A tyrosine on one strand of the dephospho-CoA kinase from Flammeovirgaceae sat at the heart of this binding site, with an aspartate on one side, an arginine on the other, and glutamate-bearing helices nearby. The binder was a 116-residue nanobody. Every structure and binding effect described here was inferred by computation, not observed in an experiment.

Target sequence: MQVGITGGIGAGKSFICRVFKVLGTPIYNADASAKMLMTEDLEIINEIKKVFGEEAYLENGKLNRAYLANQIFNDQKKLTAINEIVHPRVATHYENWAQIQLRKHPYVVKEAALMFSNGNYKKMDKVIVVDAPIEKRIQRVVARDHRSPKQIEDIIEKQKKEEDLFGLADYRLNNDDSTLLIPQIIELHKTFSVGEKESELI

Starting nanobody: QVQLVESGGGLVRTGGSLRLSCAASGSSLSRYQFKWYRQAPGLQREWIATIEPNGGNMYASSVEGRFTGSRENEETVYLYLNNLEPEDTAVYYCEVQRYPSPRHYWGQGTQVTVSS

A model of the two together, with the target as the first chain:
Amino acid sequence: MQVGITGGIGAGKSFICRVFKVLGTPIYNADASAKMLMTEDLEIINEIKKVFGEEAYLENGKLNRAYLANQIFNDQKKLTAINEIVHPRVATHYENWAQIQLRKHPYVVKEAALMFSNGNYKKMDKVIVVDAPIEKRIQRVVARDHRSPKQIEDIIEKQKKEEDLFGLADYRLNNDDSTLLIPQIIELHKTFSVGEKESELI
Amino acid sequence: QVQLVESGGGLVRTGGSLRLSCAASGSSLSRYQFKWYRQAPGLQREWIATIEPNGGNMYASSVEGRFTGSRENEETVYLYLNNLEPEDTAVYYCEVQRYPSPRHYWGQGTQVTVSS
């Protein structure tokens, strides 16, 4: 079984994935894998340089994240181009990883910032959304990243297209300060480990 | 086993309103998530609303502001269809999931026809 996990900035997606990992669940981080491939896959590197120029990479071969972020922020066509270069290679890399892991585990988790707007949810058996009140999300990111509340609100607005589709999720994990997350994660872990028939008998 | 009964469909004029209901019955009180979908002739099934057991309803952009979901109890929800247009003509389906079960249950659907 393939389980997607997503959530907006400050919702706590990475914490929930760490709890699943402690329970023994294999976790694939799509965003981290995209970054790794962009620095290690020569074909991707050449394609990115073709679109963005040599400035896309620093002298040490590392990705020039500030330059790319600025280019993409101002140009939707460049955002589309980089996604079309990277997305198919991440998809193949995930599929190979998942095939190996599913021989040993009843389910795997794919962690990604985008799940619905890019159609990836259709490739998952189940999708979990990590949710939190907007005020809590802002507070958490302010405390963590030293960004202004305004900067965080702007990021949330850019995520709106994805978050408007969260109603498609199979599960919603409430990451507020008043709701216990670990019992909810353990409940899902037990459900995914024993399959649909046995979970209906409970 | 969960059994679903949708009702409230019918023929209505443009600008009219309908109330759809979805009643789920089963062996236990539960945390039911309800979703509404519709399928127009020749089109793919479209998600339109999600009604969570703890609140926080969500709507597709195509129906937001016109359609409103409400929960009567843990096993019954309504979908209020307002300002209906001919494009809203479809079979409307309720789907239910009892948290934390991964199993989804579907009703037979209810026909909504909007005449000009």

Residues are numbered sequentially along each chain, not by an antibody scheme. At the start, the nanobody's CDR3 loop gathered around that tyrosine, Tyr171, and reached the target's Lys126 and Glu200. CDR2 covered the target's Phe166, Gly167 and Arg172, while CDR1 formed a salt bridge to its Glu187. Each trial mutated the best design so far, called the parent sequence.

Trial 1 combined M58W, Q97R and P100F, and predicted binding was much weaker. In the parent sequence, Met58 had rested on the target's Phe166 and Gly167, while Gln97 and the backbone of Pro100 hydrogen-bonded to Tyr171. The variant had no reliable pose, so its contacts could not show which mutation was responsible.

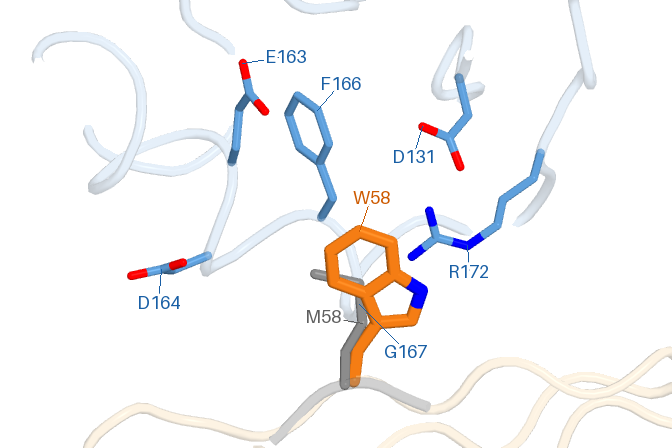
M58W beside Phe166, Gly167 and Arg172, with the old side chain gray, the new one orange and the target's residues blue. Dashes in these pictures mark polar contacts in a single prediction; the description keeps to bonds found in a majority of the models.

Trial 2 made G55R, M58W and P100F, and predicted affinity decreased sharply. The binder's Gly55 had only grazed the target's Arg172, so an arginine there may have brought like charges together. No dependable complex emerged to test that idea, and the two mutations shared with trial 1 were also suspects.

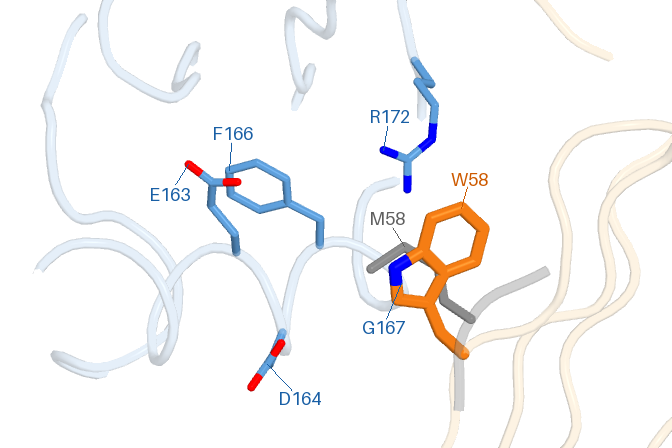
M58W with the target's Asp164, Phe166, Gly167 and Arg172.

In trial 3, T50E, R98P and P102A were strongly disfavored by the calculation. The binder's Thr50 had hydrogen-bonded to the target's backbone at Gly167, and Pro102 had lain against Lys126, Thr191 and Glu196. The new pose was uncertain, but glutamate may have been too long for the threonine's place, and proline at 98 may have distorted CDR3.

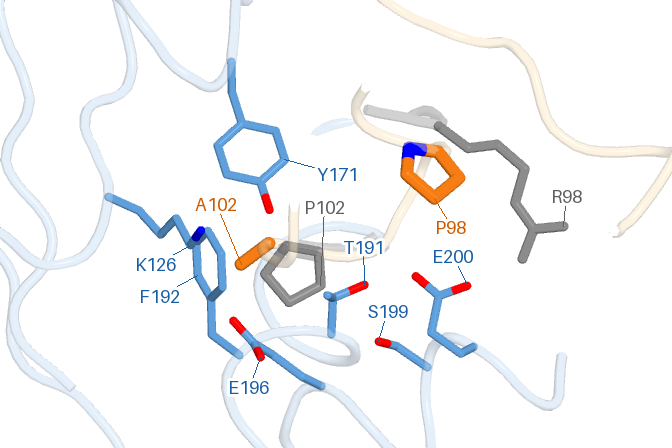
P102A and R98P laid onto the parent's pose, near the target's Lys126, Glu196 and Glu200.

Trial 4 brought together L29S, M58W and Q97R, and predicted binding was greatly improved. The binder's Trp58 kept the methionine's contacts with Phe166 and Gly167 and extended to Arg172, whose flat, charged end suits an aromatic neighbor. Arg97 still leaned on Tyr171 but traded the glutamine's hydrogen bond to that residue for one to the backbone of Asp170. Position 29 had no lasting target contact before or after. Elsewhere, the binder's Gly56 lost its hydrogen bond to Arg172, and Lys35 and Glu52 gave up some packing.

All three mutations were carried forward, although none was tested alone. Since trial 1 had also contained M58W and Q97R, the comparison pointed to P100F as the problem there, unless L29S helped in some indirect way.

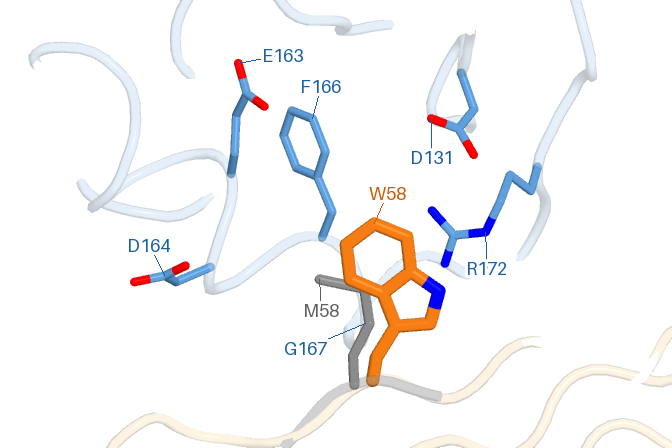
M58W among the target's Asp131, Phe166, Gly167 and Arg172.

Trial 5 added G55R, Y99L and P100F to the new parent sequence, and predicted binding was much reduced. The binder's Tyr99 had pressed against the target's Tyr171, and Pro100 against Glu187. The variant could not be placed with confidence. Removing both an aromatic ring and a rigid proline plausibly loosened the loop around the target's tyrosine.

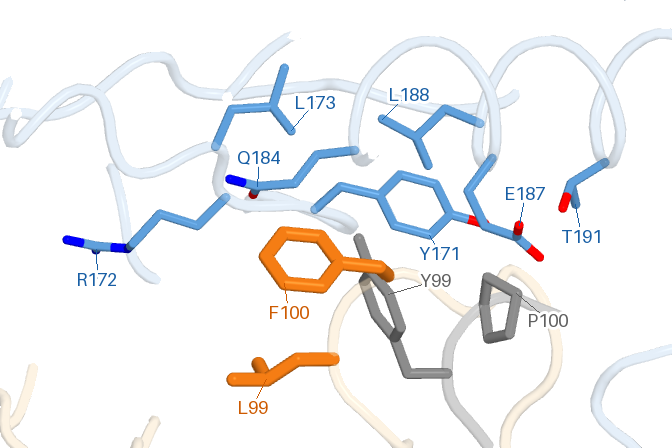
P100F and Y99L near the target's Tyr171, Glu187 and Leu188.

With W58F, Y99M and P100E, trial 6 was far inferior by the score. Phenylalanine offered a smaller surface than Trp58 had spread over Phe166, Gly167 and Arg172, and methionine replaced the ring beside Tyr171. Glutamate at 100 may also have been repelled by the target's Glu187, though no trustworthy pose confirmed this.

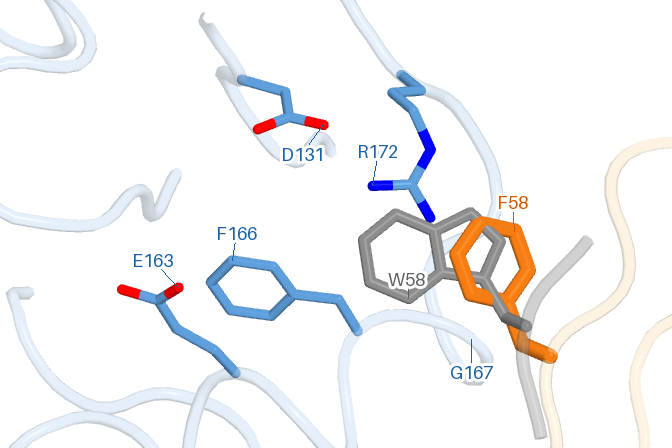
W58F beside the target's Phe166, Gly167 and Arg172.

Trial 7 introduced R97G, Y99D and R103G, and predicted affinity decreased steeply. The glycines removed side chains that had reached the target's Asp170 backbone and formed a salt bridge with Glu200. Aspartate put a negative charge where a ring had touched Tyr171, probably a poor match for these acidic surroundings. The binding geometry was left unresolved.

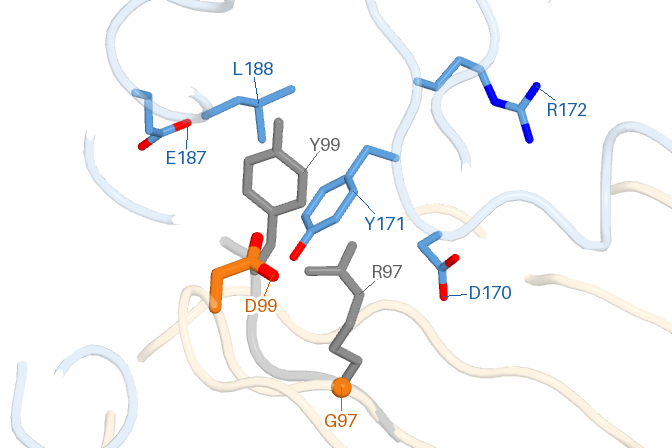
Y99D and R97G laid onto the parent's pose, by the target's Asp170, Tyr171 and Glu187.

Trial 8 placed three tyrosines, T50Y, P100Y and S101Y, and the calculation heavily disfavored them. The compact residues they replaced had made hydrogen bonds to the target's Gly167, Tyr171 and Glu200, respectively. Crowding by the large rings was a reasonable guess, but there was no credible complex to inspect.

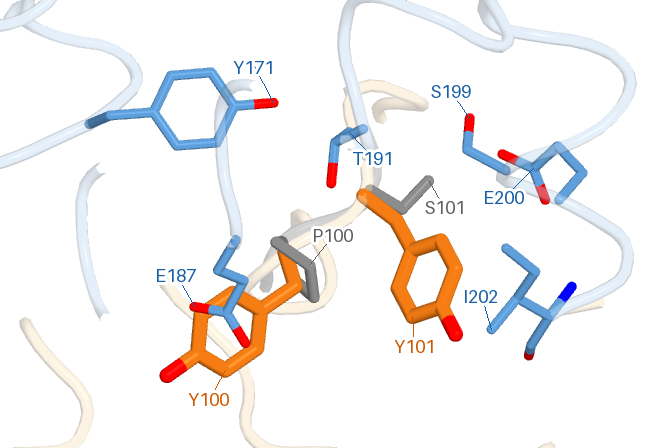
P100Y and S101Y overlaid on the parent's pose, with the target's Tyr171, Glu187 and Glu200.

In trial 9, S29V, G56P and W58M made predicted binding far weaker. Back at position 58, methionine touched only the target's Gly167, giving up Phe166 and Arg172. Pro56 merely brushed Arg172, and Val29 made no consistent contact. The binder also lost the salt bridge from Arg31 to Glu187 and the hydrogen bonds from Gln33 to Ala169 and Ser101 to Glu200. This fitted a useful role for the broad tryptophan ring, although the other mutations could have shifted the binder too.

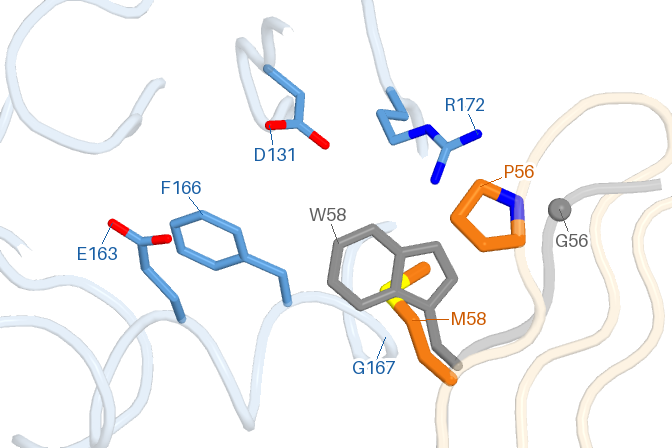
W58M and G56P near the target's Phe166, Gly167 and Arg172.

Trial 10 tested K35V, W58K and H104D, and predicted binding was greatly reduced. The binder's Lys35 had donated hydrogen bonds to the backbone of Leu168 and Ala169, which a valine side chain cannot do. His104 had bonded to both Lys126 and Asp170, and an aspartate there risked repelling the latter. These remained inferences, as the variant found no convincing pose.

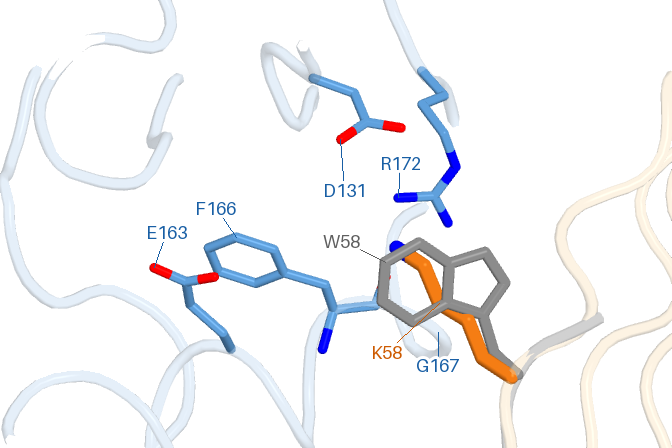
W58K laid onto the parent's pose, beside the target's Phe166, Gly167 and Arg172.

W58R, Y59F and H104Y, in trial 11, were far inferior by the score. Arginine at 58 put a positive charge near the target's Arg172, while tyrosine may have been too large to copy His104's hydrogen bonds. The binder's Tyr59 had scarcely met Asp164. The modelled complex was too uncertain to say more.

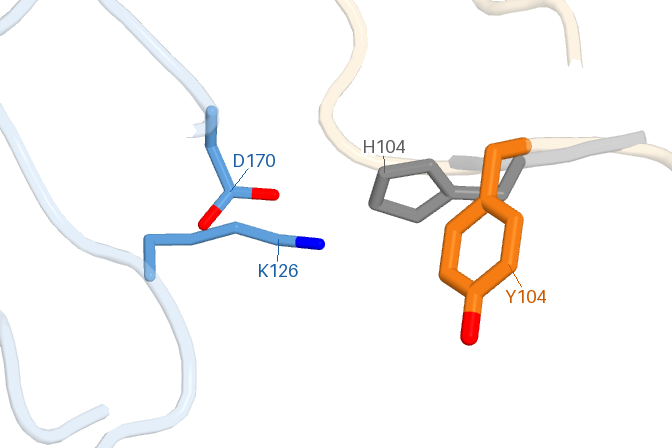
H104Y overlaid on the parent's pose, with the target's Lys126 and Asp170.

Trial 12 made E52S, R103E and Y105W, with a large decrease in predicted affinity. The parent sequence had salt bridges from Glu52 to the target's Arg172 and from Arg103 to its Glu200, which Tyr105 also hydrogen-bonded. No clear pose resulted, perhaps because one charge pair was removed and the other turned repulsive.

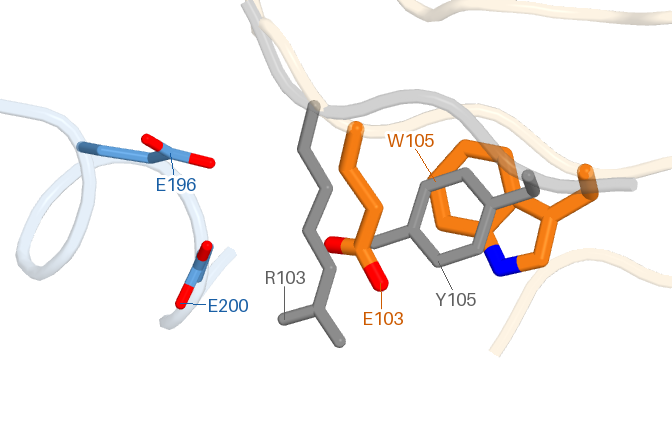
R103E and Y105W near the target's Glu196 and Glu200.

Trial 13 carried W58N, Y99F and P102Y, and predicted binding was much weaker. Asparagine was unlikely to cover the tryptophan's patch, and tyrosine may have been too bulky where Pro102 had met the target's Lys126 and Glu196. Phenylalanine kept the ring at 99, but its own effect could not be separated, and the variant's placement was unreliable.

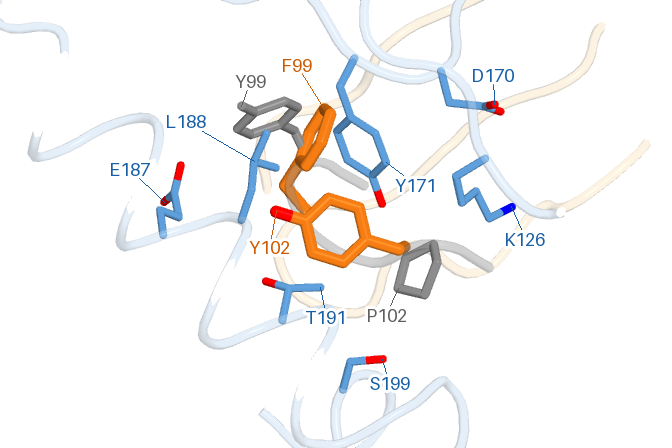
P102Y and Y99F laid onto the parent's pose, among the target's Lys126, Tyr171 and Thr191.

Trial 14 introduced R97K, P102I and R103V, and predicted affinity increased. The binder's Ile102 kept the proline's contacts with Lys126 and Glu196 and also reached the hydrophobic Met1 and Phe192. Its backbone gained a hydrogen bond to Ser199, possibly helped by the amide hydrogen that proline lacks.

Lys97 preserved the arginine's contacts with the target's Asp170 backbone and Tyr171. Val103 surrendered the salt bridge to Glu200 but nestled against that residue and Glu196, while the binder's His104 lost its bond to Asp170. The added packing plausibly outweighed these polar losses, though the credit belonged to the set. All three mutations entered the parent sequence.

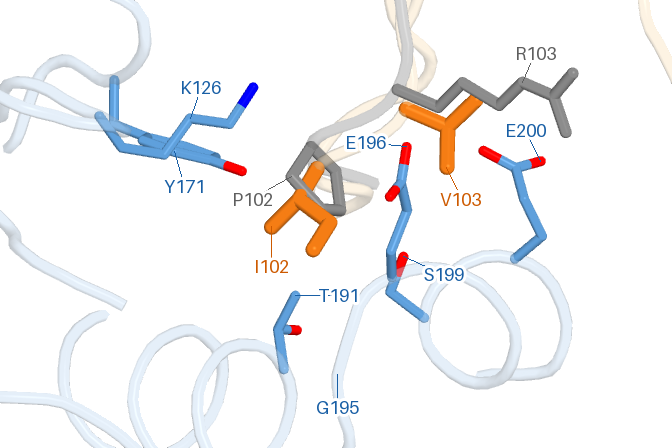
P102I and R103V with the target's Lys126, Glu196, Ser199 and Glu200.

Trial 15 applied G55R, P100F and I102P, which the calculation strongly disfavored. Restoring proline at 102 removed the side chain that had reached the target's Met1 and Phe192. That alone seemed unlikely to explain the absence of a dependable pose, since earlier parents had docked with Pro102. P100F, by contrast, had accompanied an uncertain pose each time it appeared.

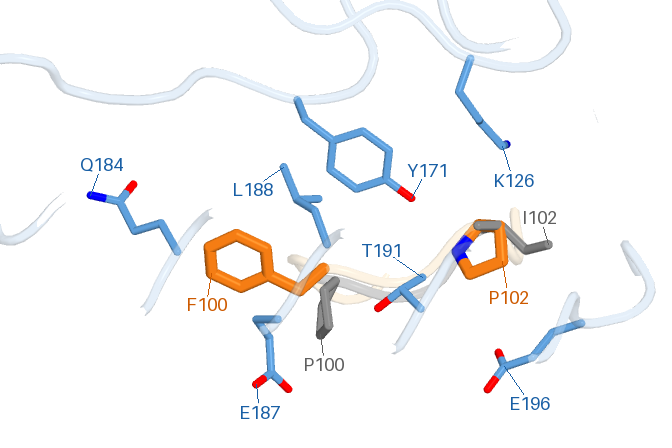
I102P and P100F near the target's Lys126, Tyr171 and Glu187.

After T50L, S101G and I102V in trial 16, predicted binding was sharply reduced. The binder lost the hydroxyls of Thr50, which had bonded to the target's Gly167, and Ser101, which had bonded to Ser199 and Glu200. Valine may also have fallen short of Met1 and Phe192, but the new contacts could not be established.

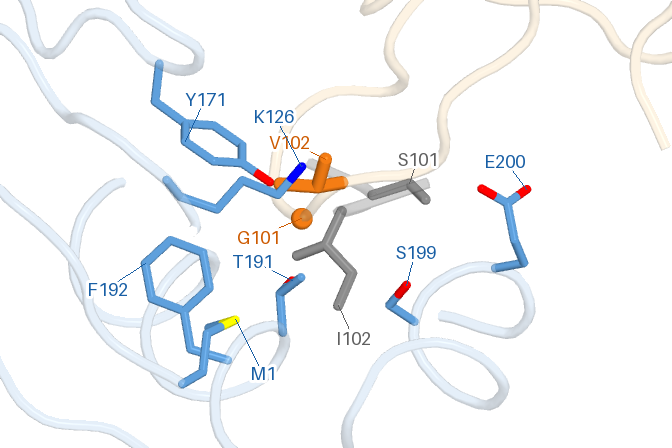
I102V and S101G laid onto the parent's pose, by the target's Met1, Phe192, Ser199 and Glu200.

Trial 17 combined R31K, S101Y and I102N and was far inferior by the score. Lysine retained the charge that had paired with the target's Glu187. The other mutations looked more disruptive, putting a large ring in the serine's hydrogen-bonding spot and a polar amide where isoleucine had met hydrophobic partners. With the pose in doubt, that reading was tentative.

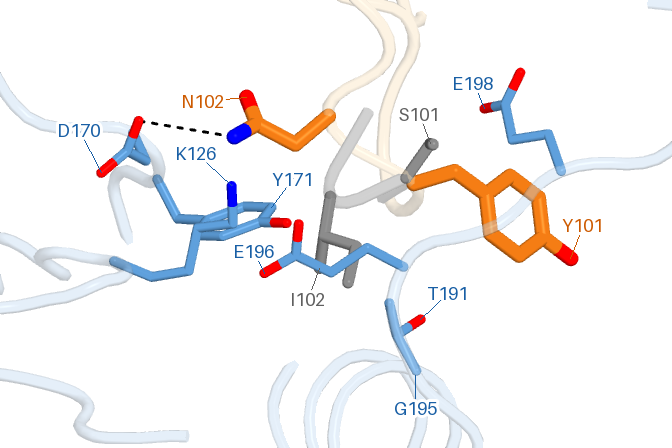
I102N and S101Y near the target's Lys126, Tyr171 and Glu196.

Trial 18 made E52D, H104G and Y105W, and predicted binding was weaker. The shorter Asp52 still touched the target's Arg172 but no longer formed a salt bridge. Gly104 lost the hydrogen bond to Lys126, and Trp105 only skimmed Ile202 where tyrosine had rested on Glu200. The binder's Asn54 gained hydrogen bonds to Arg172 and Gln184, but Arg31 let go of Glu187, and Lys97 of Asp170 and Tyr171. The new CDR2 bonds apparently did not repay those losses.

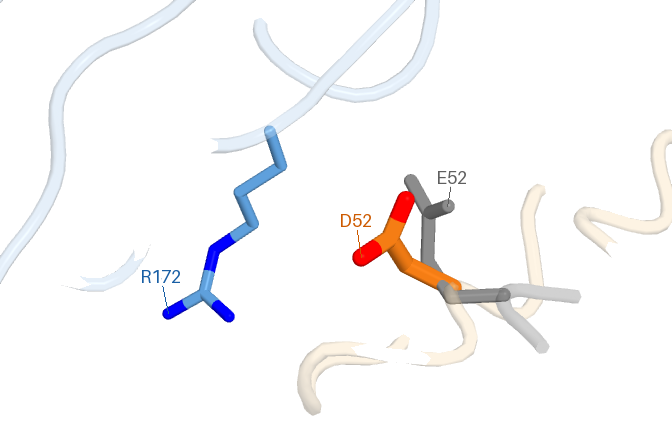
E52D beside the target's Arg172.

The best design overall came from trial 14. It differed from the start by L29S, M58W, Q97K, P102I and R103V, with much stronger predicted binding and a confidently modelled interface.

Final nanobody: QVQLVESGGGLVRTGGSLRLSCAASGSSSSRYQFKWYRQAPGLQREWIATIEPNGGNWYASSVEGRFTGSRENEETVYLYLNNLEPEDTAVYYCEVKRYPSIVHYWGQGTQVTVSS

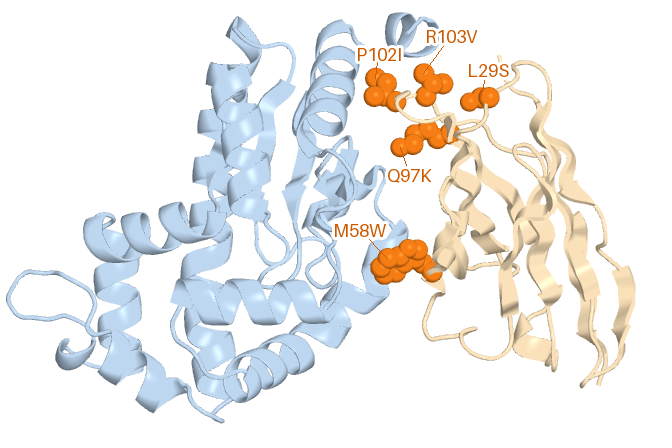
The whole final complex, with the target pale blue, the binder pale orange and the side chains that differ from the start as orange spheres.

Taken together, the predictions favored a CDR3 fitted closely around the target's Tyr171. That meant a long, positive lysine or arginine at 97 to reach the Asp170 backbone, tyrosine at 99 for packing, and proline at 100 and a small serine at 101 presenting backbone hydrogen bonds. At 102, the favored design had a branched hydrophobic isoleucine reaching Met1 and Phe192, and alongside it valine could replace the salt-bridging arginine at 103.

Outside CDR3, the calculation favored a broad tryptophan at 58 across the target's Phe166, Gly167 and Arg172, with the framework's Trp47 against Gly167 and Leu168. The best design also kept Lys35 and Thr50 as hydrogen-bond partners for the target's backbone, and Arg31 and Glu52 as charge partners for Glu187 and Arg172.

Because mutations always came in groups, the warnings applied to combinations more firmly than to single residues. The predictions disfavored every set that replaced the binder's Pro100, Tyr99, Thr50 or His104, gave up Trp58, put a bulky ring at 101 or 102, or added an acidic side chain to CDR3, which already faced the target's Asp170 and a series of glutamates.